Scientist: Let's set out the two chains first, each numbered sequentially from its first residue.
Target, YCII-related domain-containing protein from Dothideomycetes: MAAKNEWLVLMKDKPNSLEARMKVRPQHLEALKPQVEAGHWVFGGATLNAPASEGKLDIDGSCMLGVADTKEEILARLKKDVYATSGVWDIDNVQIIPFKCAIRKPM
Starting nanobody: QVQLVESGGGLVQSGDSLRLSCTASGRLSSRADLGWYRQAPGKRRELVADILSGGFIVYADSVKGRFTISRDNTKDTVYLQMNSLKPEDTAVYYCNALDLSTLRSYWGKGTQVTVSS

Structure prediction before any mutation:
């Protein structure tokens, strides 16, 4: 019997990775679409060094909430992501934190 | 379904300018991110410039100071002003729209830019 758990992912980008991130971002988001529809990722976005403002978006990484039985399944999923294979994510230092979501509203 | 239509490509001489336009033919969220990519023969597609819905702009290092991206949300149009063109800028230029509300990425069919020395 497989119980599904929730995992909060906090991922830093590697230094000087913004151009690489933007280059492959369309591929990253397209690959996420079927996973979101299947319920494997339930939210995601960029983390910022400061709140967004007009013309400014100081991205420092990603935050996602994933559904999987184990932390190892989450890590394997992250390692296949184009952000991991294209040198955007500092995957070796990812935080994968067990999570119990109480409140989440749609966008 | 969104279709993107590029225009403005052509054959120019080194040092010339061109302005590319890309217009969406369907509903595109004002929260969509727009961009330009290019692919030269035998090379992989590379980023030229992105302009996100909040106005954040990223340029590839190879075009900084020469190219300017802008958008007109009232016309669902993104522009690329290309100044001081070099033979190295020769490529097919593709428009990209990324609609975060649907996680759909749309690509134009491309417009050829050829810069002769």
């Amino acid at each position: 019997m497989a119980a599904k758990n929730e995992w909060l992912v906090l991922m830093k980008d590697k230094p000087n990775s913004l151009e690489a991130r933007m280059k492959v971002r369309p591929q990253h988001l397209e690959a996420l679409k079927p996973q979101v529809e299947a319920g494997h990722w339930v939210f995601g976005g960029a983390t910022l060094n400061a709140p967004a403002s007009e013309g400014k978006l100081d991205i420092d990484g990603s935050c996602m909430l994933g559904v999987a039985d184990t932390k190892e399944e989450i890590l394997a999923r992250l390692k296949k992501d184009v952000y991991a294979t294209s040198g955007v994510w500092d995957i070796d230092n990812v935080q994968i934190i067990p999570f119990k979501c109480a409140i989440r509203k749609p966008m | 379904q969104v279709q993107l239509v590029e225009s403005g490509g052509g054959l120019v001489q080194s040092g010339d300018s061109l302005r590319l336009s890309c217009t969406a033919s369907g509903r595109l969220s004002s929260r969509a991110d727009l961009g330009w990519y290019r692919q030269a023969p035998g090379k992989r597609r590379e980023l030229v410039a992105d302009i996100l819905s909040g106005g954040f702009i990223v340029y590839a290092d190879s075009v900084k100071g020469r190219f300017t991206i802008s958008r007109d949300n009232t016309k669902d149009t993104v522009y690329l002003q290309m100044n001081s063109l070099k033979p190295e800028d020769t490529a097919v230029y593709y428009c990209n729209a990324l609609d975060l509300s649907t996680l759909r990425s749309y690509w134009g069919k491309g417009t050829q830019v050829t810069v002769s020395s």

Colleague: The site combines a helical face, including the target's L18, M22, K23, R25, P26, L29 and K33, with loop residues such as A52, G55, K56 and L57. It is greasy in patches and rich in positive charge, with E19 and E30 as acidic exceptions. In the starting nanobody, D33 in CDR1 forms a salt bridge with target R25. F56 and V58 in CDR2 cover L18 and its neighbors, while L98 and L103 in CDR3 sit against the helices. Structures and binding effects alike are computed here; none has been measured.

Scientist: Take the starting design as the reference. The first mutant pairs L52R in CDR2 with L98I in CDR3. What happens?

Colleague: The pair is disfavored by the calculation, so the reference stays. L52 only grazes target R25 and L57; R52 rests on L57 but brings a positive charge close to R25. L98 lies against R25, whereas I98 moves to P26 and L29. The contact between binder L47 and target K23 also goes. Repulsion between the two arginines may contribute, but the replacements came together, so neither can be blamed alone.

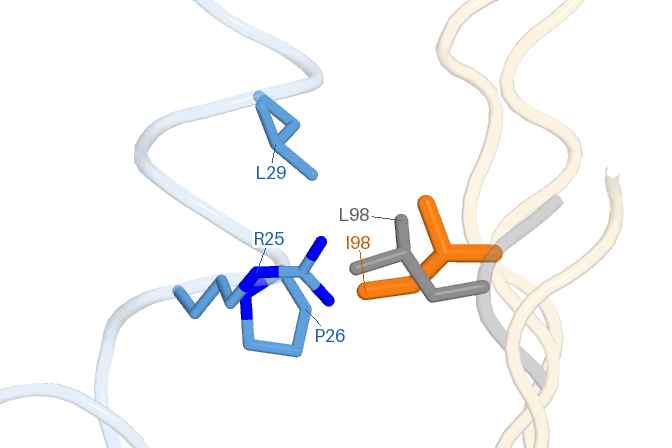
Close-up of L98I, with the old side chain in gray, the new one in orange and target residues R25, P26 and L29 in blue. Dashes in these pictures mark polar contacts in a single prediction; some don't hold up in repeat predictions, and the text doesn't count them.

Scientist: N96, at the start of CDR3, has only a slight contact with target P26. What does N96W do to the same reference?

Colleague: N96W is predicted to diminish binding by a large margin, and the starting design remains the reference. The model can't place this mutant reliably against the target, so there are no new contacts to interpret. Tryptophan is far bulkier than asparagine, and perhaps this spot can't accommodate it.

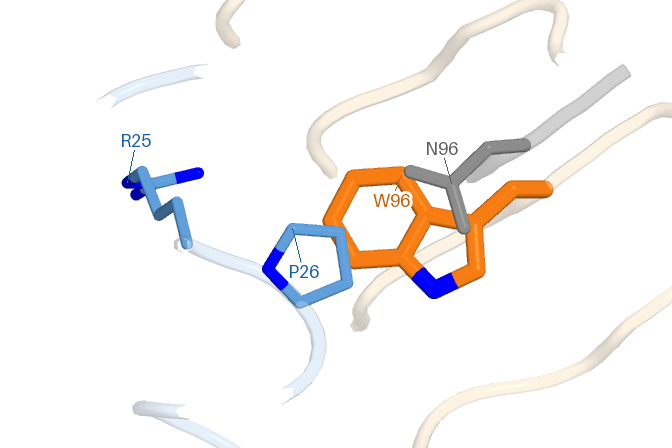
Close-up of N96W with target residues R25 and P26.

Scientist: Next is D50Y in CDR2, which swaps a small acid for a large aromatic side chain. D50 just brushes target M22.

Colleague: That replacement is predicted to boost binding, and D50Y becomes part of the reference. Y50's own contact is modest, a light touch on target R25. Around it, binder Y37 and N96 both gain contact with P26. A large, mostly nonpolar ring may suit this surface better than a charged carboxylate, though the direct contacts explain only part of the gain.

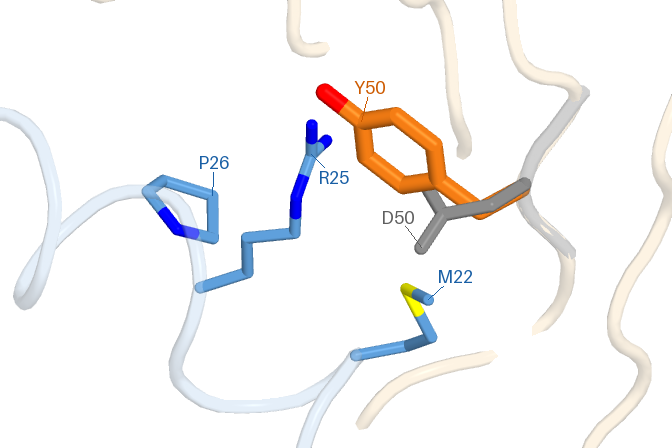
Close-up of D50Y with target residues M22, R25 and P26.

Scientist: With Y50 in place, what about D33E in CDR1? It keeps the negative charge on a longer side chain.

Colleague: Predicted binding hardly moves, so the reference is unchanged. D33 and E33 both form a salt bridge with target R25, which probably accounts for the near tie. Other contacts do shift: Y50 and L52 gain M22, while F56 loses L18 and the backbone hydrogen bond between binder G54 and target G55 disappears.

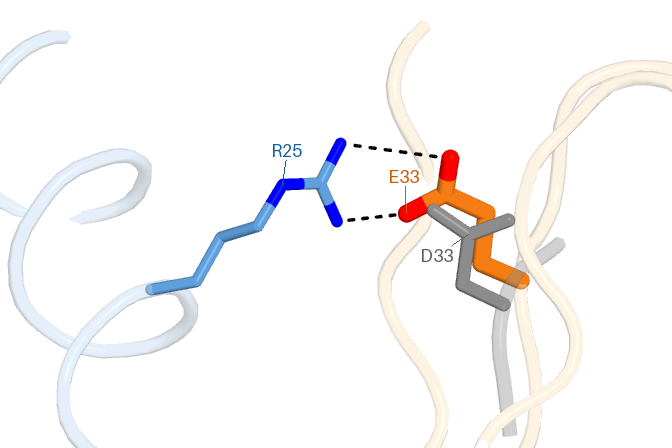
Close-up of D33E with target residue R25.

Scientist: Now a double mutant, R31L in CDR1 with L98F in CDR3. R31 sits at the fringe near target M107, and L98 lies against R25 and L29.

Colleague: The calculation strongly disfavors it, and the reference holds. L31 has no lasting contact with the target. F98 reaches P26, L29 and E30, yet the interface loses S105's hydrogen bond to E30 and the contacts of Y37 and W107 with P26. Those losses fit the result, but they don't show which replacement is responsible.

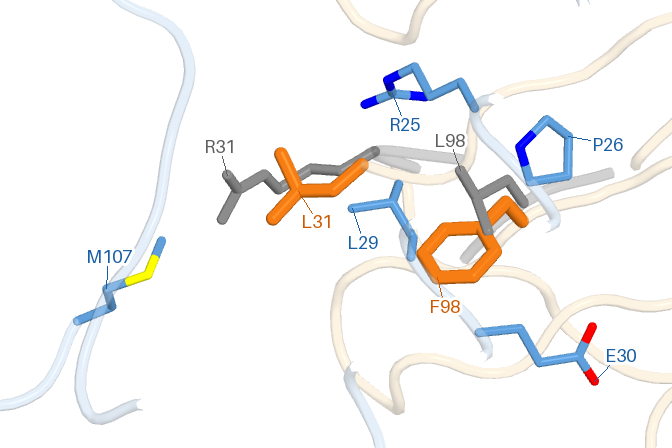
Close-up of L98F and R31L with target residues R25, P26, L29, E30 and M107.

Scientist: R104 in CDR3 lies along target K33 despite their matching charges. Does R104K change anything?

Colleague: Very little: the mutant comes out level with the reference, which stays put. K104 touches K33 more lightly than R104 does. Both side chains are positively charged, so the exchange leaves the electrostatics much as they were.

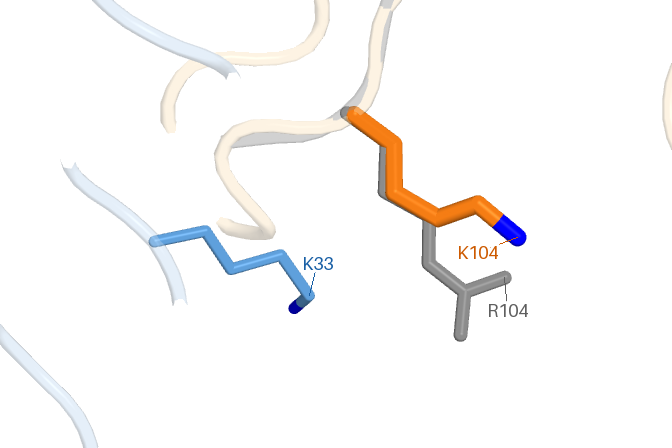
Close-up of R104K with target residue K33.

Scientist: Try F56M in CDR2 together with L100F in CDR3. F56 covers target L18, G55, K56 and L57, while L100 makes only slight contact with R25 and L29.

Colleague: This mutant is predicted to diminish binding severely, so it isn't adopted. M56 keeps K56 and L57 and picks up A52, but gives up L18 and G55. F100 makes fuller contact with R25 and L29. Losing the flat aromatic ring at 56 may hurt, although the pair doesn't isolate that effect.

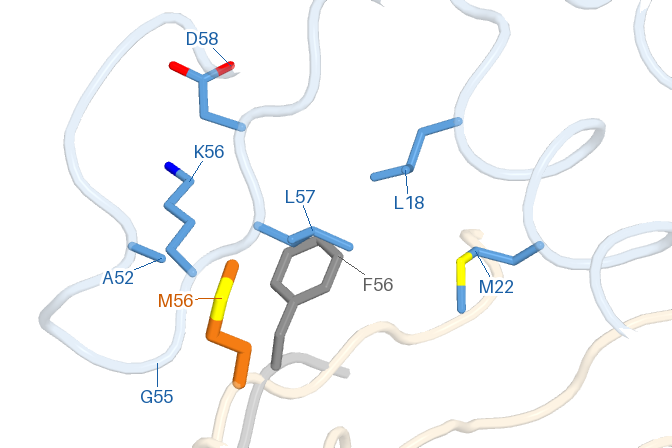
Close-up of F56M with target residues L18, M22, A52, G55, K56, L57 and D58.

Scientist: Back to position 50. Y50F keeps the ring and removes only the hydroxyl. Does the reference need that group?

Colleague: It appears to: Y50F is disfavored by the calculation, and Y50 stays. Either side chain makes just a light contact with target R25, and L98 and L100 even gain contacts with P26 and L29. The contacts therefore don't explain the drop. The lost hydroxyl is the only chemical difference, so its polarity probably matters.

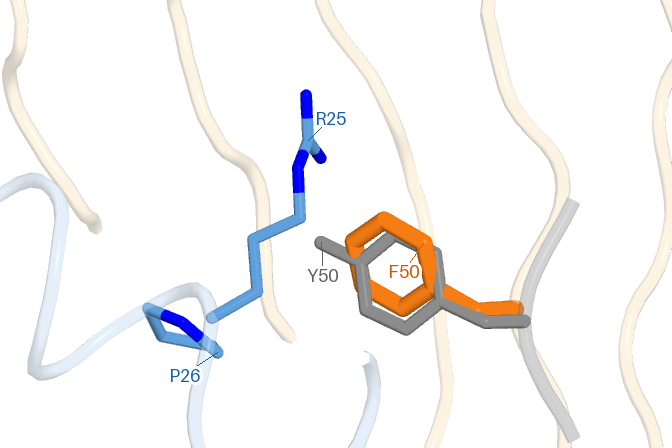
Close-up of Y50F with target residues R25 and P26.

Scientist: What if L52I in CDR2 is combined with L100Q in CDR3? Both original leucines are only loosely engaged.

Colleague: The two together are close to neutral in the prediction, and neither is carried forward. I52 still brushes target R25 and L57, and Q100 still brushes R25. Nearby, Y50 takes over from Y37 the hydrogen bond to the backbone of M22, and also gains P26. Y37 loses its contacts with K23 and P26, so the gains and losses may roughly cancel.

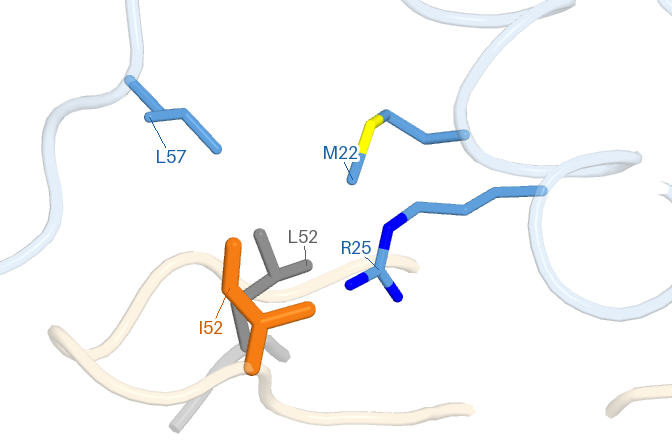
Close-up of L52I with target residues M22, R25 and L57.

Scientist: Next come G55L in CDR2 and N96I in CDR3. Binder G55 lies near the target's own G55, and N96 touches P26.

Colleague: That combination is strongly disfavored, leaving the reference as it was. L55 gains nothing beyond a slight contact with target G55, and I96 still sits on P26. Meanwhile binder G54 loses its backbone hydrogen bond to target G55, F56 loses L18 and L47 loses K23. A bulky side chain in place of glycine could disturb that loop, but N96I changed at the same time.

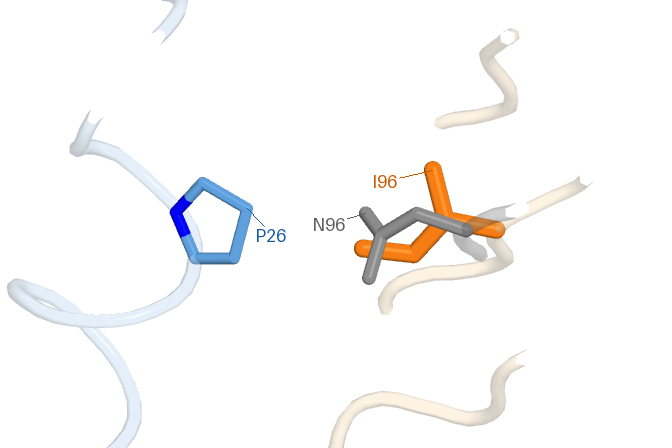
Close-up of N96I with target residue P26.

Scientist: L52I returns, this time with V58F in CDR2. V58 rests on target L18 and M22.

Colleague: This pair is predicted to boost binding, and both replacements enter the reference. F58 covers M22 and K23, offering a larger hydrophobic surface than valine. I52 keeps its light contacts with R25 and L57. Y50 now hydrogen-bonds to the backbone of M22 and lies against M22 and P26, while Y37 withdraws from that area. The larger ring at 58 may help, but V58F hasn't been tested alone.

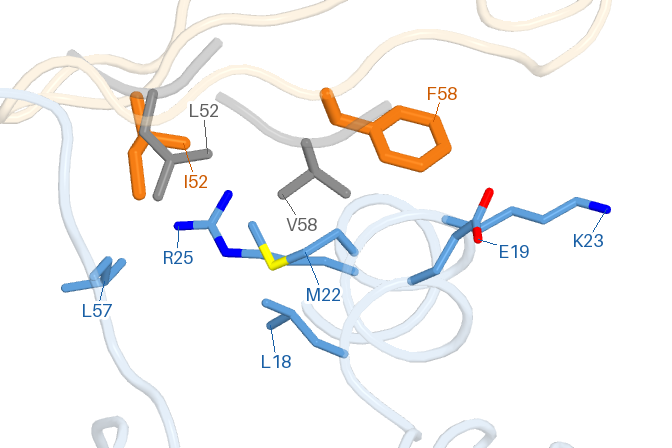
Close-up of V58F and L52I with target residues L18, E19, M22, K23, R25 and L57.

Scientist: From this new reference, consider Y50W with I52K, both in CDR2. One enlarges the ring and the other adds a positive charge.

Colleague: Predicted binding falls sharply, and the reference keeps Y50 and I52. The model gives no trustworthy placement, so the mutant's contacts can't be read. In the reference, Y50 bonds to the backbone of M22 and I52 sits near R25. Adding a lysine near that arginine looks unfavorable, but the effect of W50 can't be separated from it.

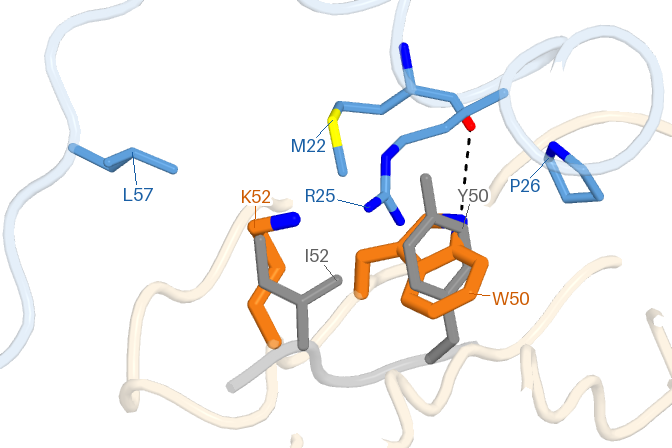
Close-up of Y50W and I52K with target residues M22, R25, P26 and L57.

Scientist: And Y50M alone, a flexible nonpolar side chain without a ring or hydroxyl?

Colleague: It is heavily disfavored by the calculation, so Y50 remains. M50 only skims target M22, losing both the hydrogen bond to that residue's backbone and the contact with P26. The salt bridge between binder K64 and target E19 also vanishes, although F58 gains L18 and E19. Methionine can't replace tyrosine's polar hydroxyl, which may be part of the problem.

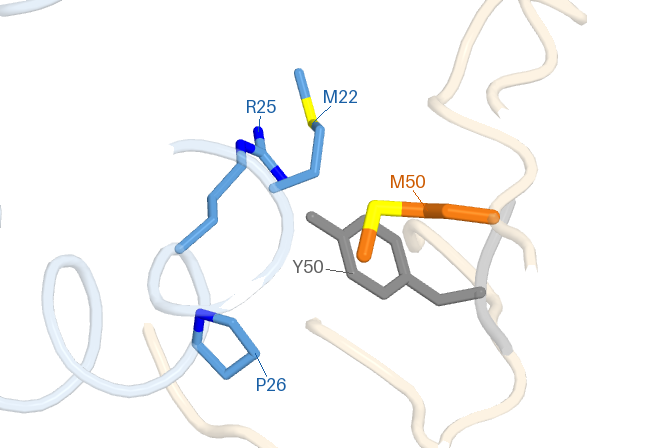
Close-up of Y50M with target residues M22, R25 and P26.

Scientist: Y50R puts a positive charge at the same position, with target R25 close by. How does that fare?

Colleague: It roughly ties with the reference, which is retained. R50 still lies along target M22 and P26, though its charge sits near R25's. Y37 regains hydrogen bonds to the backbones of M22 and K23, while K64 loses its salt bridge with E19. Arginine's long side chain may preserve enough contact to offset the repulsion.

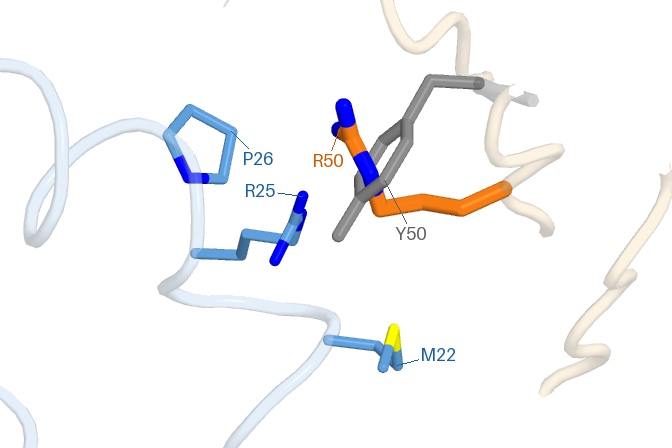
Close-up of Y50R with target residues M22, R25 and P26.

Scientist: D33E comes back, now paired with N96L in CDR3. N96 has no lasting target contact in the current reference.

Colleague: The pair is favored by the calculation, and both replacements join the reference. E33 preserves the salt bridge with target R25, while L96 settles against P26. The binder's pose shifts: Y37 gains hydrogen bonds to the backbones of M22 and K23, and Y50 gives up its bond to M22. A nonpolar leucine is a sensible match for proline, but the shared change and the shift prevent assigning the gain to N96L alone.

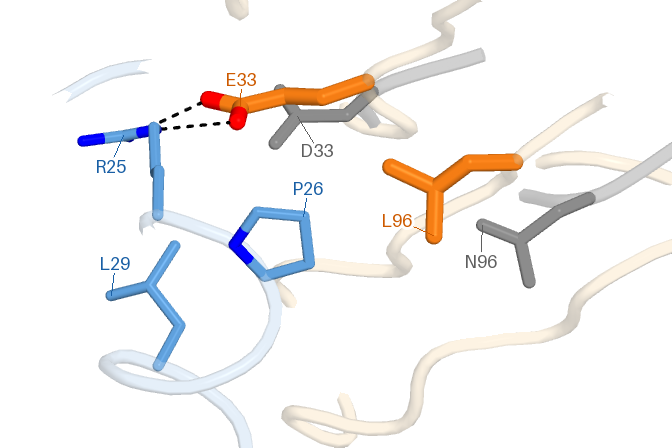
Close-up of D33E and N96L with target residues R25, P26 and L29.

Scientist: What about L98F with R104K, both in CDR3, on this updated reference?

Colleague: The calculation sees no real difference, so L98 and R104 stay. F98 keeps target P26 and L29 and adds E30. K104 leaves K33 for a slight contact with E30, and L103 loses L32. Added aromatic contact may be balanced by what is lost elsewhere.

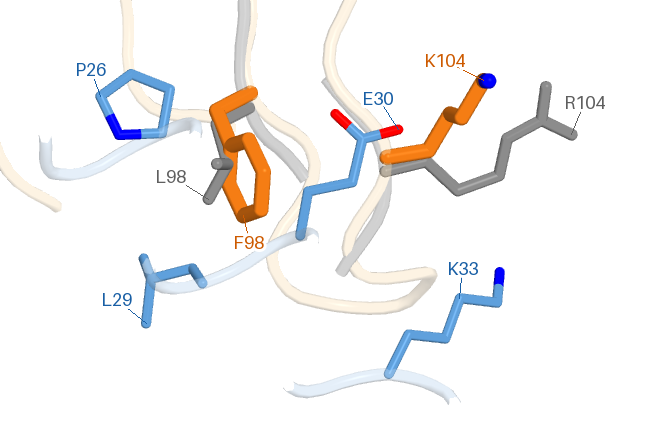
Close-up of L98F and R104K with target residues P26, L29, E30 and K33.

Scientist: So which design stands as the overall best?

Colleague: The one carrying D33E, D50Y, L52I, V58F and N96L, which is predicted to bind far better than the starting nanobody.
Best design: QVQLVESGGGLVQSGDSLRLSCTASGRLSSRAELGWYRQAPGKRRELVAYIISGGFIFYADSVKGRFTISRDNTKDTVYLQMNSLKPEDTAVYYCLALDLSTLRSYWGKGTQVTVSS

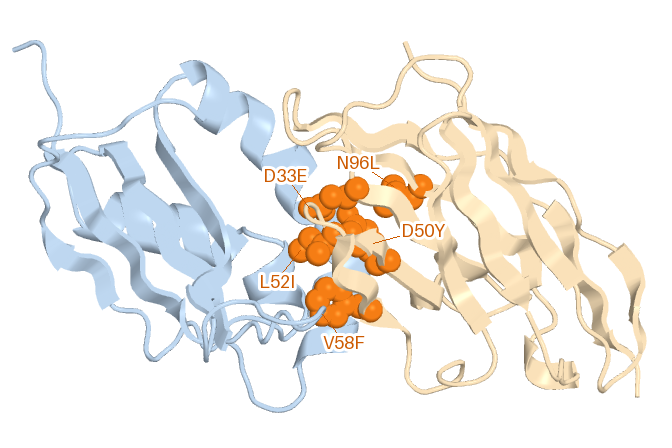
The whole final complex, with the target in pale blue, the binder in pale orange and the side chains that differ from the start as orange spheres.

Scientist: What does this target want from a binder, then?

Colleague: The predictions favor an acid at 33 to pair with target R25; aspartate and glutamate both serve. At 50 they favor tyrosine: phenylalanine and methionine are worse, while arginine is tolerated in the one background tried. Position 52 suits a nonpolar side chain, and both mutants that put a positive charge there, near R25, do badly, though each carries a second replacement.

Scientist: And the remaining contact positions?

Colleague: Phenylalanine at 58 looks promising over M22 and its neighbors, and leucine at 96 against P26, but each arrived with a partner. Tryptophan at 96 is best avoided, and isoleucine there failed only alongside G55L. Keeping F56 and binder G55 is the cautious choice, since their replacements were tested only in poor pairs. At 98, leucine is a sound default: phenylalanine is neutral in one pair and poor in another. Position 104 accepts either arginine or lysine. L103 was never varied, but its contacts with L29, K33 and V36 make it worth keeping.